Researcher: The target is the molybdopterin synthase catalytic subunit from Dictyostelium discoideum.

Target sequence: MSKESRIFIEISENIIDLNYWYKIVSDDSSGATSSFLGTTRNEFKGKSVERLEYETYEPMAIKEIEKICKTILNGFENDIKKIGIVHRIGNVPVGESSILIVISSGHRKSSLEAVHYAIDTIKSTVPIWKKEFYTDGSENQWKGNCESCHFNNNNHPH

Starting minibinder: QSLKEQLLKFIEILIAVGESNEGPPFRLLAERLKEVKKGLDADFDKAKAQFEAVFHAFFAELNQ

Folding the sequences together gives this model.
């Protein structure tokens, strides 16, 4: 089975259907499926959040996510079976999820570690931007998904 | 929304990010994307390639 037939990527305005995505990555040779679900919280740095808005340039976001998926399939001793990644764009209210990563593997270590790698790498390399809207009617500036990366630190490369 | 409109919207977001943050990577991001924006209507395929190059260079600077 080619790598392209094992990789499922979507950028969507729709609410994420968990059952659909778990079915998409199901595989009879898989002993484990692991996932990460990113959800809009009601607070950020002391302010009460109402919703997030996500934006991207979809062809580039898909291309960058596909690179990450190919890296995962080449690793983990070839134990990864299928990878599903969906990210929402547009309005994502508190309590709704903006991203699902779901990965099936022969054994649990592979999919658990692959999910961890996938979410960290997506947040540091994929061009998806968010804006926070607070319950007091104010809003933040557009910012990247990575709280700890250099994007938020004003560091200069050497 | 057409791909051209989507790209323009995202370029405008990133110009705003570059202008609202301090440091050479952010200033350069804004400057280069303003040039990409100027050429967008004339040659969309060229503008796409230029955008991708500017964005990858910006992220490479940030991830060092």
């Amino acid at each position: 089975m080619s790598k392209e037939s094992r990789i499922f990527i979507e950028i969507s305005e729709n609410i994420i259907d968990l059952n659909y995505w778990y079915k998409i990555v199901s595989d009879d040779s898989s002993g484990a499926t692991s996932s990460f679900l990113g959800t809009t919280r009601n607070e950020f740095k002391g302010k009460s959040v109402e919703r997030l808005e996500y934006e991207t340039y979809e062809p580039m976001a898909i291309k960058e996510i596909e690179k990450i998926c190919k890296t995962i399939l080449n690793g983990f001793e070839n134990d990864i079976k299928k990878i599903g990644i969906v990210h929402r764009i547009g309005n994502v209210p508190v309590g709704e999820s903006s991203i699902l990563i779901v990965i099936s593997s022969g054994h649990r270590k592979s999919s658990l570690e692959a999910v961890h790698y996938a979410i960290d790498t997506i947040k540091s390399t994929v061009p998806i931007w968010k804006k926070e809207f607070y319950t007091d009617g104010s809003e933040n500036q557009w910012k990247g998904n990575c709280e700890s990366c250099h994007f938020n630190n004003n560091n200069h490369p050497h | 929304q057409s791909l051209k409109e989507q790209l323009l919207k995202f370029i405008e977001i990133l110009i705003a990010v570059g202008e609202s943050n301090e440091g050479p990577p952010f200033r350069l991001l804004a400057e280069r994307l303003k040039e990409v924006k100027k050429g967008l209507d004339a040659d969309f395929d060229k503008a796409k390639a230029q955008f991708e190059a500017v964005f990858h260079a910006f992220f490479a600077e940030l991830n060092q």

Modeller: All structures and effects here are computed predictions, not binding measurements.

Researcher: The first step is F10→R. In the binder's first helix, F10 lies against target E55, T56, Y57, P127 and W129. What happens?

Modeller: Predicted binding is about unchanged. The arginine variant cannot be placed reliably on the target, so contacts offer no explanation. The starting design stays.

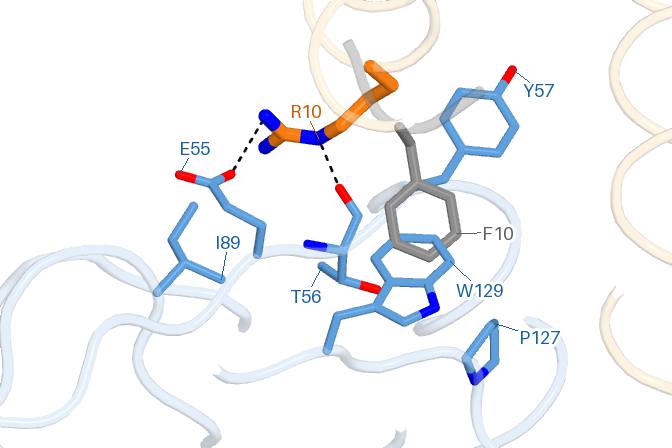
F10→R, with the old side chain gray, the new one orange and target residues, including E55, Y57 and W129, blue. Only one of the repeated predictions is pictured each time, with dashes for its possible hydrogen bonds; the text follows the consensus of the predictions, so the two can differ.

Researcher: What about F10→L/P25→M/N63→Y? Besides replacing that ring, it changes P25 in helix 2, which has no stable target contact, and N63 in helix 3, which grazes target S124.

Modeller: It performs about the same in silico and is set aside. L10 keeps only target Y57 and W129, M25 finds no lasting partner, and Y63 rests on target S124 and C149. Losses and gains may cancel.

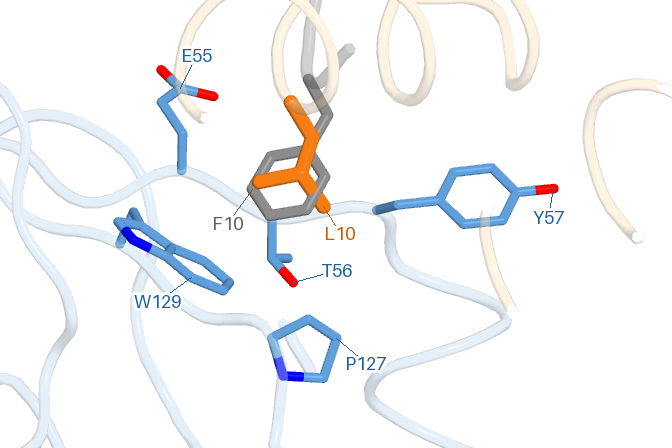
F10→L beside target E55, T56, Y57, P127 and W129.

Researcher: And F59→Y, in helix 3? The phenylalanine touches target T125 and W129.

Modeller: Predicted binding is improved, and the edit is carried forward. Y59 keeps both contacts, adds target S124 and hydrogen-bonds to W129. Elsewhere, binder V17 reaches target W129 and binder N21 bonds to the backbone of target N152. Adding a hydroxyl while retaining the ring plausibly helps in this pose.

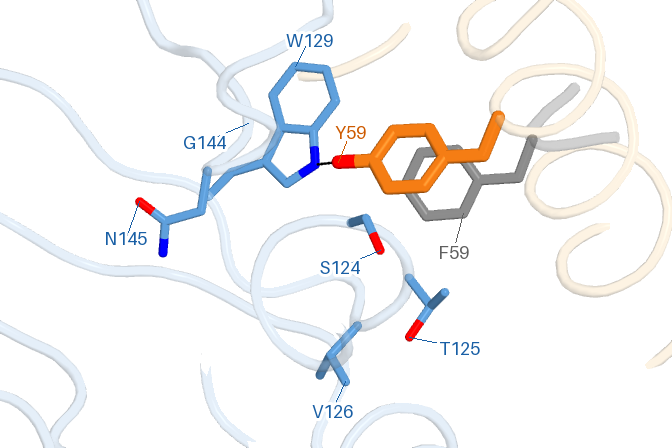
F59→Y with target S124, T125, V126 and W129.

Researcher: Next is V17→A, in helix 1, where valine now sits against target W129, W142 and F151.

Modeller: That brings a large predicted gain and becomes the best design so far. A17 touches only target W129, binder N21 loses target N152, and binder F55 loses target W129. Those contacts do not explain the gain, though a smaller side chain may let the helix settle more easily against bulky rings.

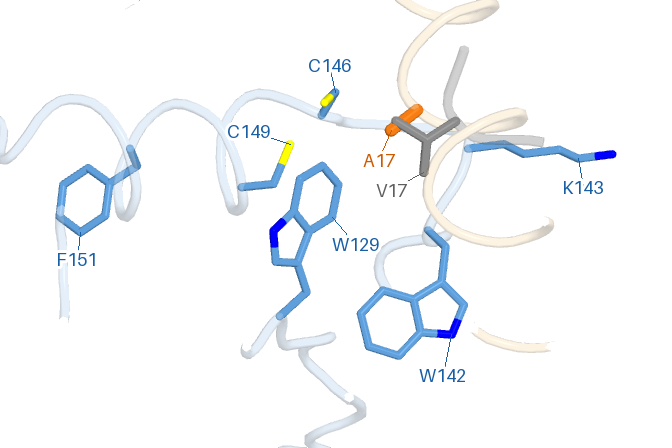
V17→A among target W129, W142 and F151.

Researcher: What does F10→R do with A17 in place? F10 still contacts target E55, T56, Y57, P127 and W129.

Modeller: Predicted binding is much weaker, so F10 stays. Again, the variant's position on the target is uncertain. A flexible, charged side chain probably substitutes poorly for a ring on this largely nonpolar patch, and the starting design may simply have had less to lose.

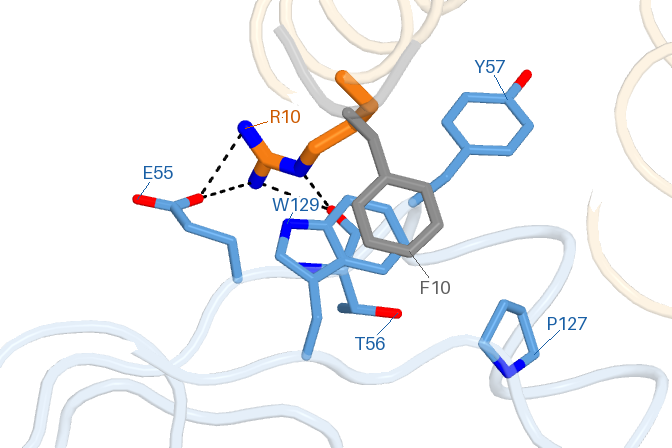
F10→R near target E55, T56, Y57, P127 and W129.

Researcher: How about L14→S/F26→Y/Y59→F, an edit in each helix? L14 touches target W129, F26 brushes target H150, and Y59 lies on target S124 and T125 while hydrogen-bonding to W129.

Modeller: This outperforms the best design so far by a wide margin in silico, and all three edits are kept. The binder shifts: S14 hydrogen-bonds to target W129, Y26 packs against that tryptophan, and F59 covers target S124 through P127. Helix 1 gains contacts with target W129, Q141 and W142 while releasing E58 and P59.

Tryptophan offers both a hydrogen-bond donor and a broad aromatic face, and the new arrangement may suit both, making the Y59 hydroxyl dispensable. No single edit can be credited, however.

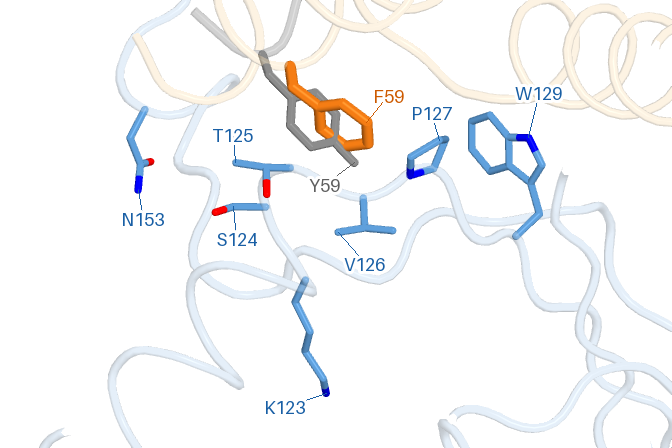
Y59→F alongside target S124, T125, V126, P127 and W129.

Researcher: In helix 1, K9 forms a salt bridge with target E55. What comes of K9→R?

Modeller: There is no clear predicted change, and K9 remains. Arginine makes the same bridge, suggesting that either positive side chain serves.

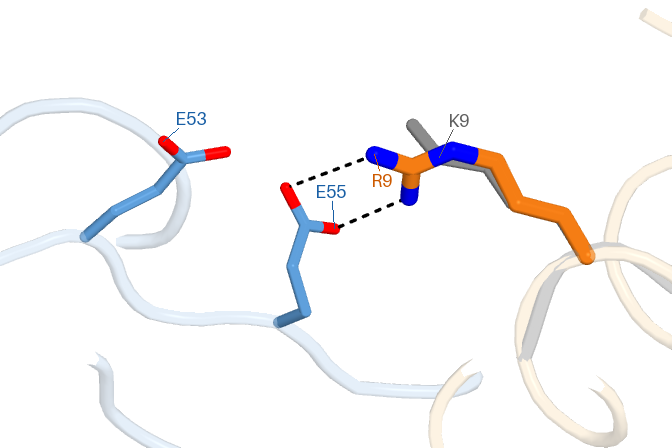
K9→R with target E53 and E55.

Researcher: And F59→M, replacing the ring that spans target S124, T125, V126 and P127?

Modeller: Predicted binding is reduced, so F59 is retained. Methionine holds target S124 and T125 but misses V126 and P127, and binder F51 loses target Y57, although some contacts form elsewhere. A flat ring probably fits this loop better than a flexible chain does.

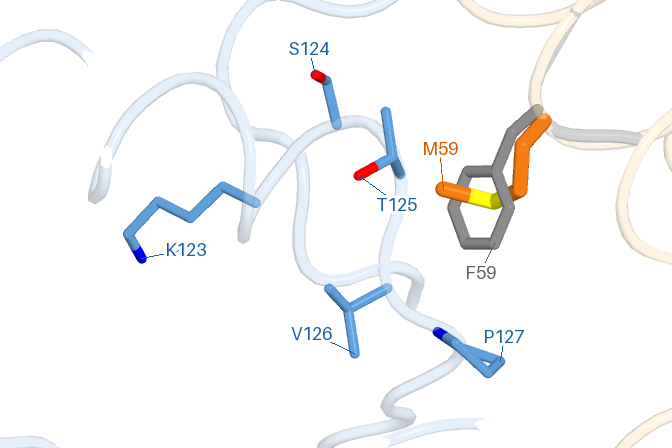
F59→M against target S124, T125, V126 and P127.

Researcher: Then comes P24→E/L40→I/H56→Y. In helix 2, P24 touches target F151 and L40 has no regular target partner. In helix 3, H56 hydrogen-bonds to target E64.

Modeller: The prediction is essentially level, and the edits are dropped. Y56 packs against target M60 and E64 and hydrogen-bonds to E64 and K67. Neither E24 nor I40 engages the target consistently, and binder F55 loses target M60. Those lost contacts may offset whatever tyrosine adds.

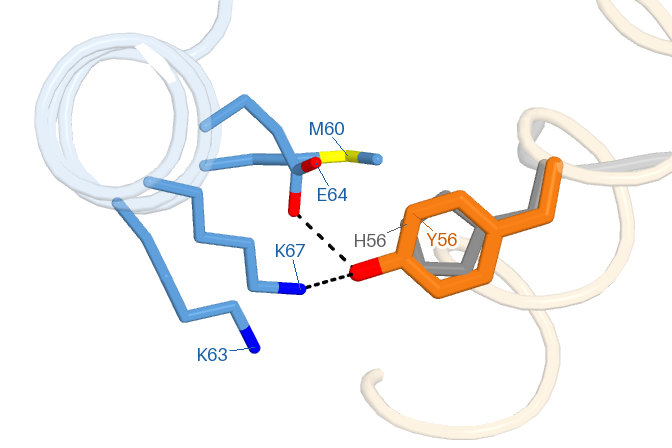
H56→Y beside target M60, K63, E64 and K67.

Researcher: What about L7→I/E52→Y/F55→V? L7, in helix 1, touches target Y57. In helix 3, E52 contacts target M60 and forms a salt bridge with K63, while F55 covers target M60, P127 and W129.

Modeller: The combination underperforms in silico and is not kept. I7 still meets target Y57. Y52 hydrogen-bonds to that tyrosine but gives up the glutamate's contacts, and V55 falls short of target W129. Losing the charge pair or the large ring could be responsible, but the effects are not separated.

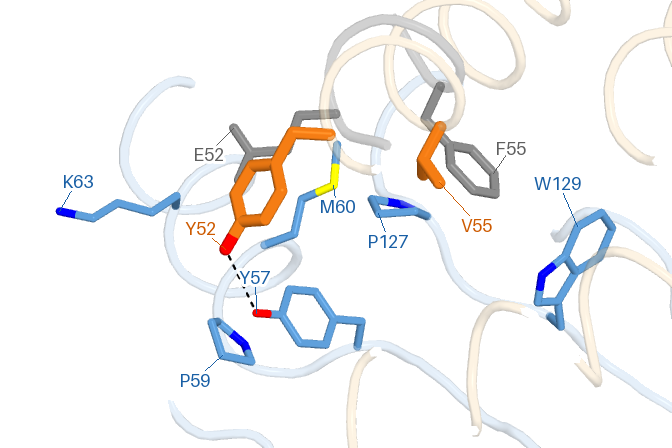
F55→V and E52→Y with target Y57, M60, K63, P127 and W129.

Researcher: G23, in the loop before the binder's second helix, only skims target F151. How does G23→V fare?

Modeller: Predicted binding holds steady, and glycine stays. Valine rests on target F151, and the binder's C-terminal backbone hydrogen-bonds to that of target H150, while binder N21 loses its bond to target W142. The added contacts seem to bring no net benefit.

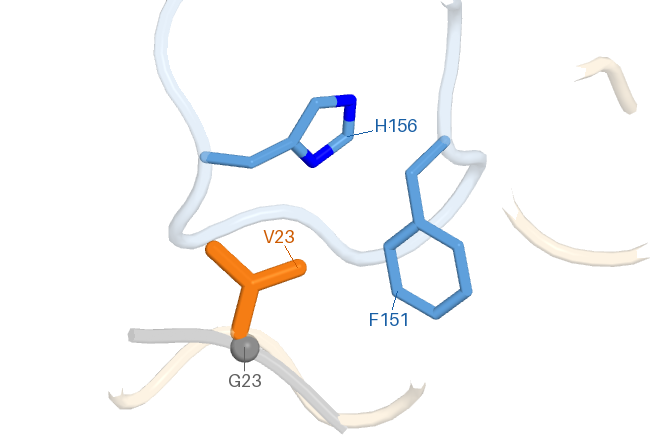
G23→V near target F151 and H156.

Researcher: And N63→Q, at the end of helix 3? The asparagine hydrogen-bonds to the backbone of target S124.

Modeller: The two are comparable in silico, so N63 remains. Glutamine makes the same bond, and its extra length is apparently tolerated.

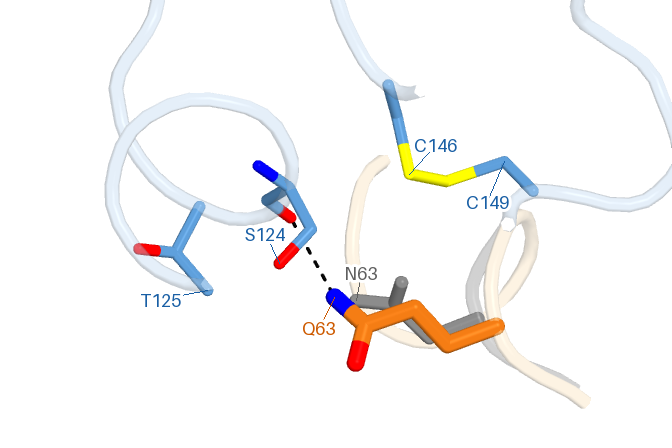
N63→Q beside target S124, T125, C146 and C149.

Researcher: What of P24→E/A57→Q/N63→Q? P24 lies on target F151, A57 in helix 3 has no persistent target contact, and N63 bonds to target S124.

Modeller: Predicted binding is about unchanged, and none is adopted. The E24 backbone bonds to target N155, Q57 stays unengaged, and Q63 preserves the bond to target S124. Binder R27 gains target H158 while binder K9 loses its salt bridge, possibly an even trade.

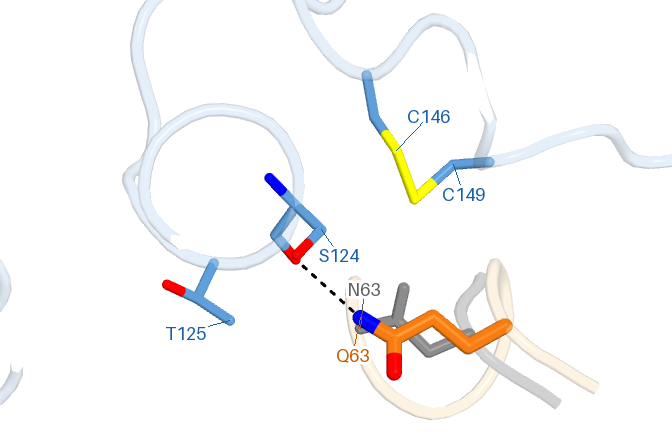
N63→Q with target S124, T125, C146 and C149.

Researcher: Next is L7→W, where the helix 1 leucine leans on target Y57.

Modeller: The result is a predicted loss, and leucine stays. Tryptophan still touches target Y57, and contacts are added elsewhere, so the cause is not evident. Its bulk may be awkward here.

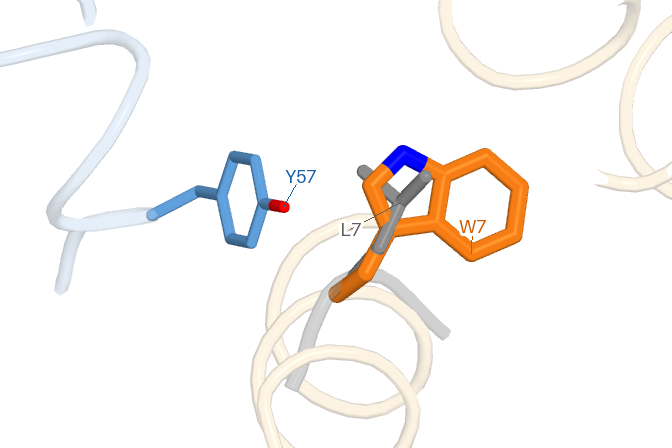
L7→W next to target Y57.

Researcher: In helix 2, L29 packs against target W129. What does L29→M do?

Modeller: It makes little predicted difference and is not carried forward. Methionine also reaches target W129, so either nonpolar chain seems adequate.

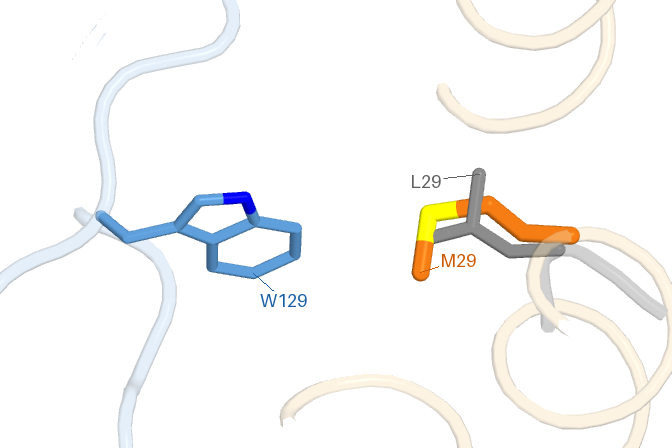
L29→M next to target W129.

Researcher: And E61→W? This helix 3 glutamate makes only glancing contact with target F151.

Modeller: It roughly matches the best design so far in silico, and E61 stays. Tryptophan finds no stable place on the target, which probably explains why its large surface adds nothing.

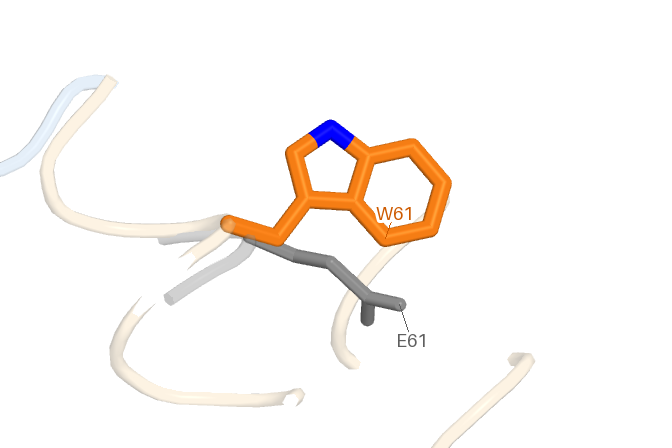
E61→W, with no target residue near enough to be drawn.

Researcher: Which design ranks highest overall?

Modeller: The one from the sixth step, with much stronger predicted binding than the start and a confidently modelled interface. It carries L14→S/V17→A/F26→Y, with position 59 back at phenylalanine.

Final sequence: QSLKEQLLKFIEISIAAGESNEGPPYRLLAERLKEVKKGLDADFDKAKAQFEAVFHAFFAELNQ

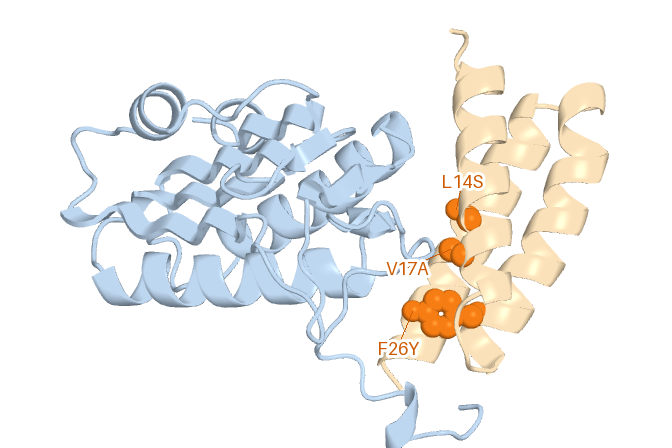
The final complex, with the target pale blue, the binder pale orange and side chains that differ from the start as orange spheres.

Researcher: So what does this target want from a binder?

Modeller: The predictions favor surrounding target W129 with aromatic and nonpolar side chains, here binder F10, I13, Y26, L29, F55 and F58, plus a hydrogen bond from S14. Support for S14 and Y26 comes only from a combined step. At binder position 17, alanine is strongly preferred to valine, and position 59 favors an aromatic ring along target S124 to P127.

Around this core, binder L7 and F51 cover target Y57, while binder K9 and E52 pair with target E55 and K63, respectively. Conservative swaps are tolerated at binder positions 9, 29 and 63.

The predictions argue against arginine at binder position 10, tryptophan at 7, methionine at 59 and the combination L7→I/E52→Y/F55→V. Extra contacts at the rim bring no clear predicted gain, so the fit around target W129 appears to matter more.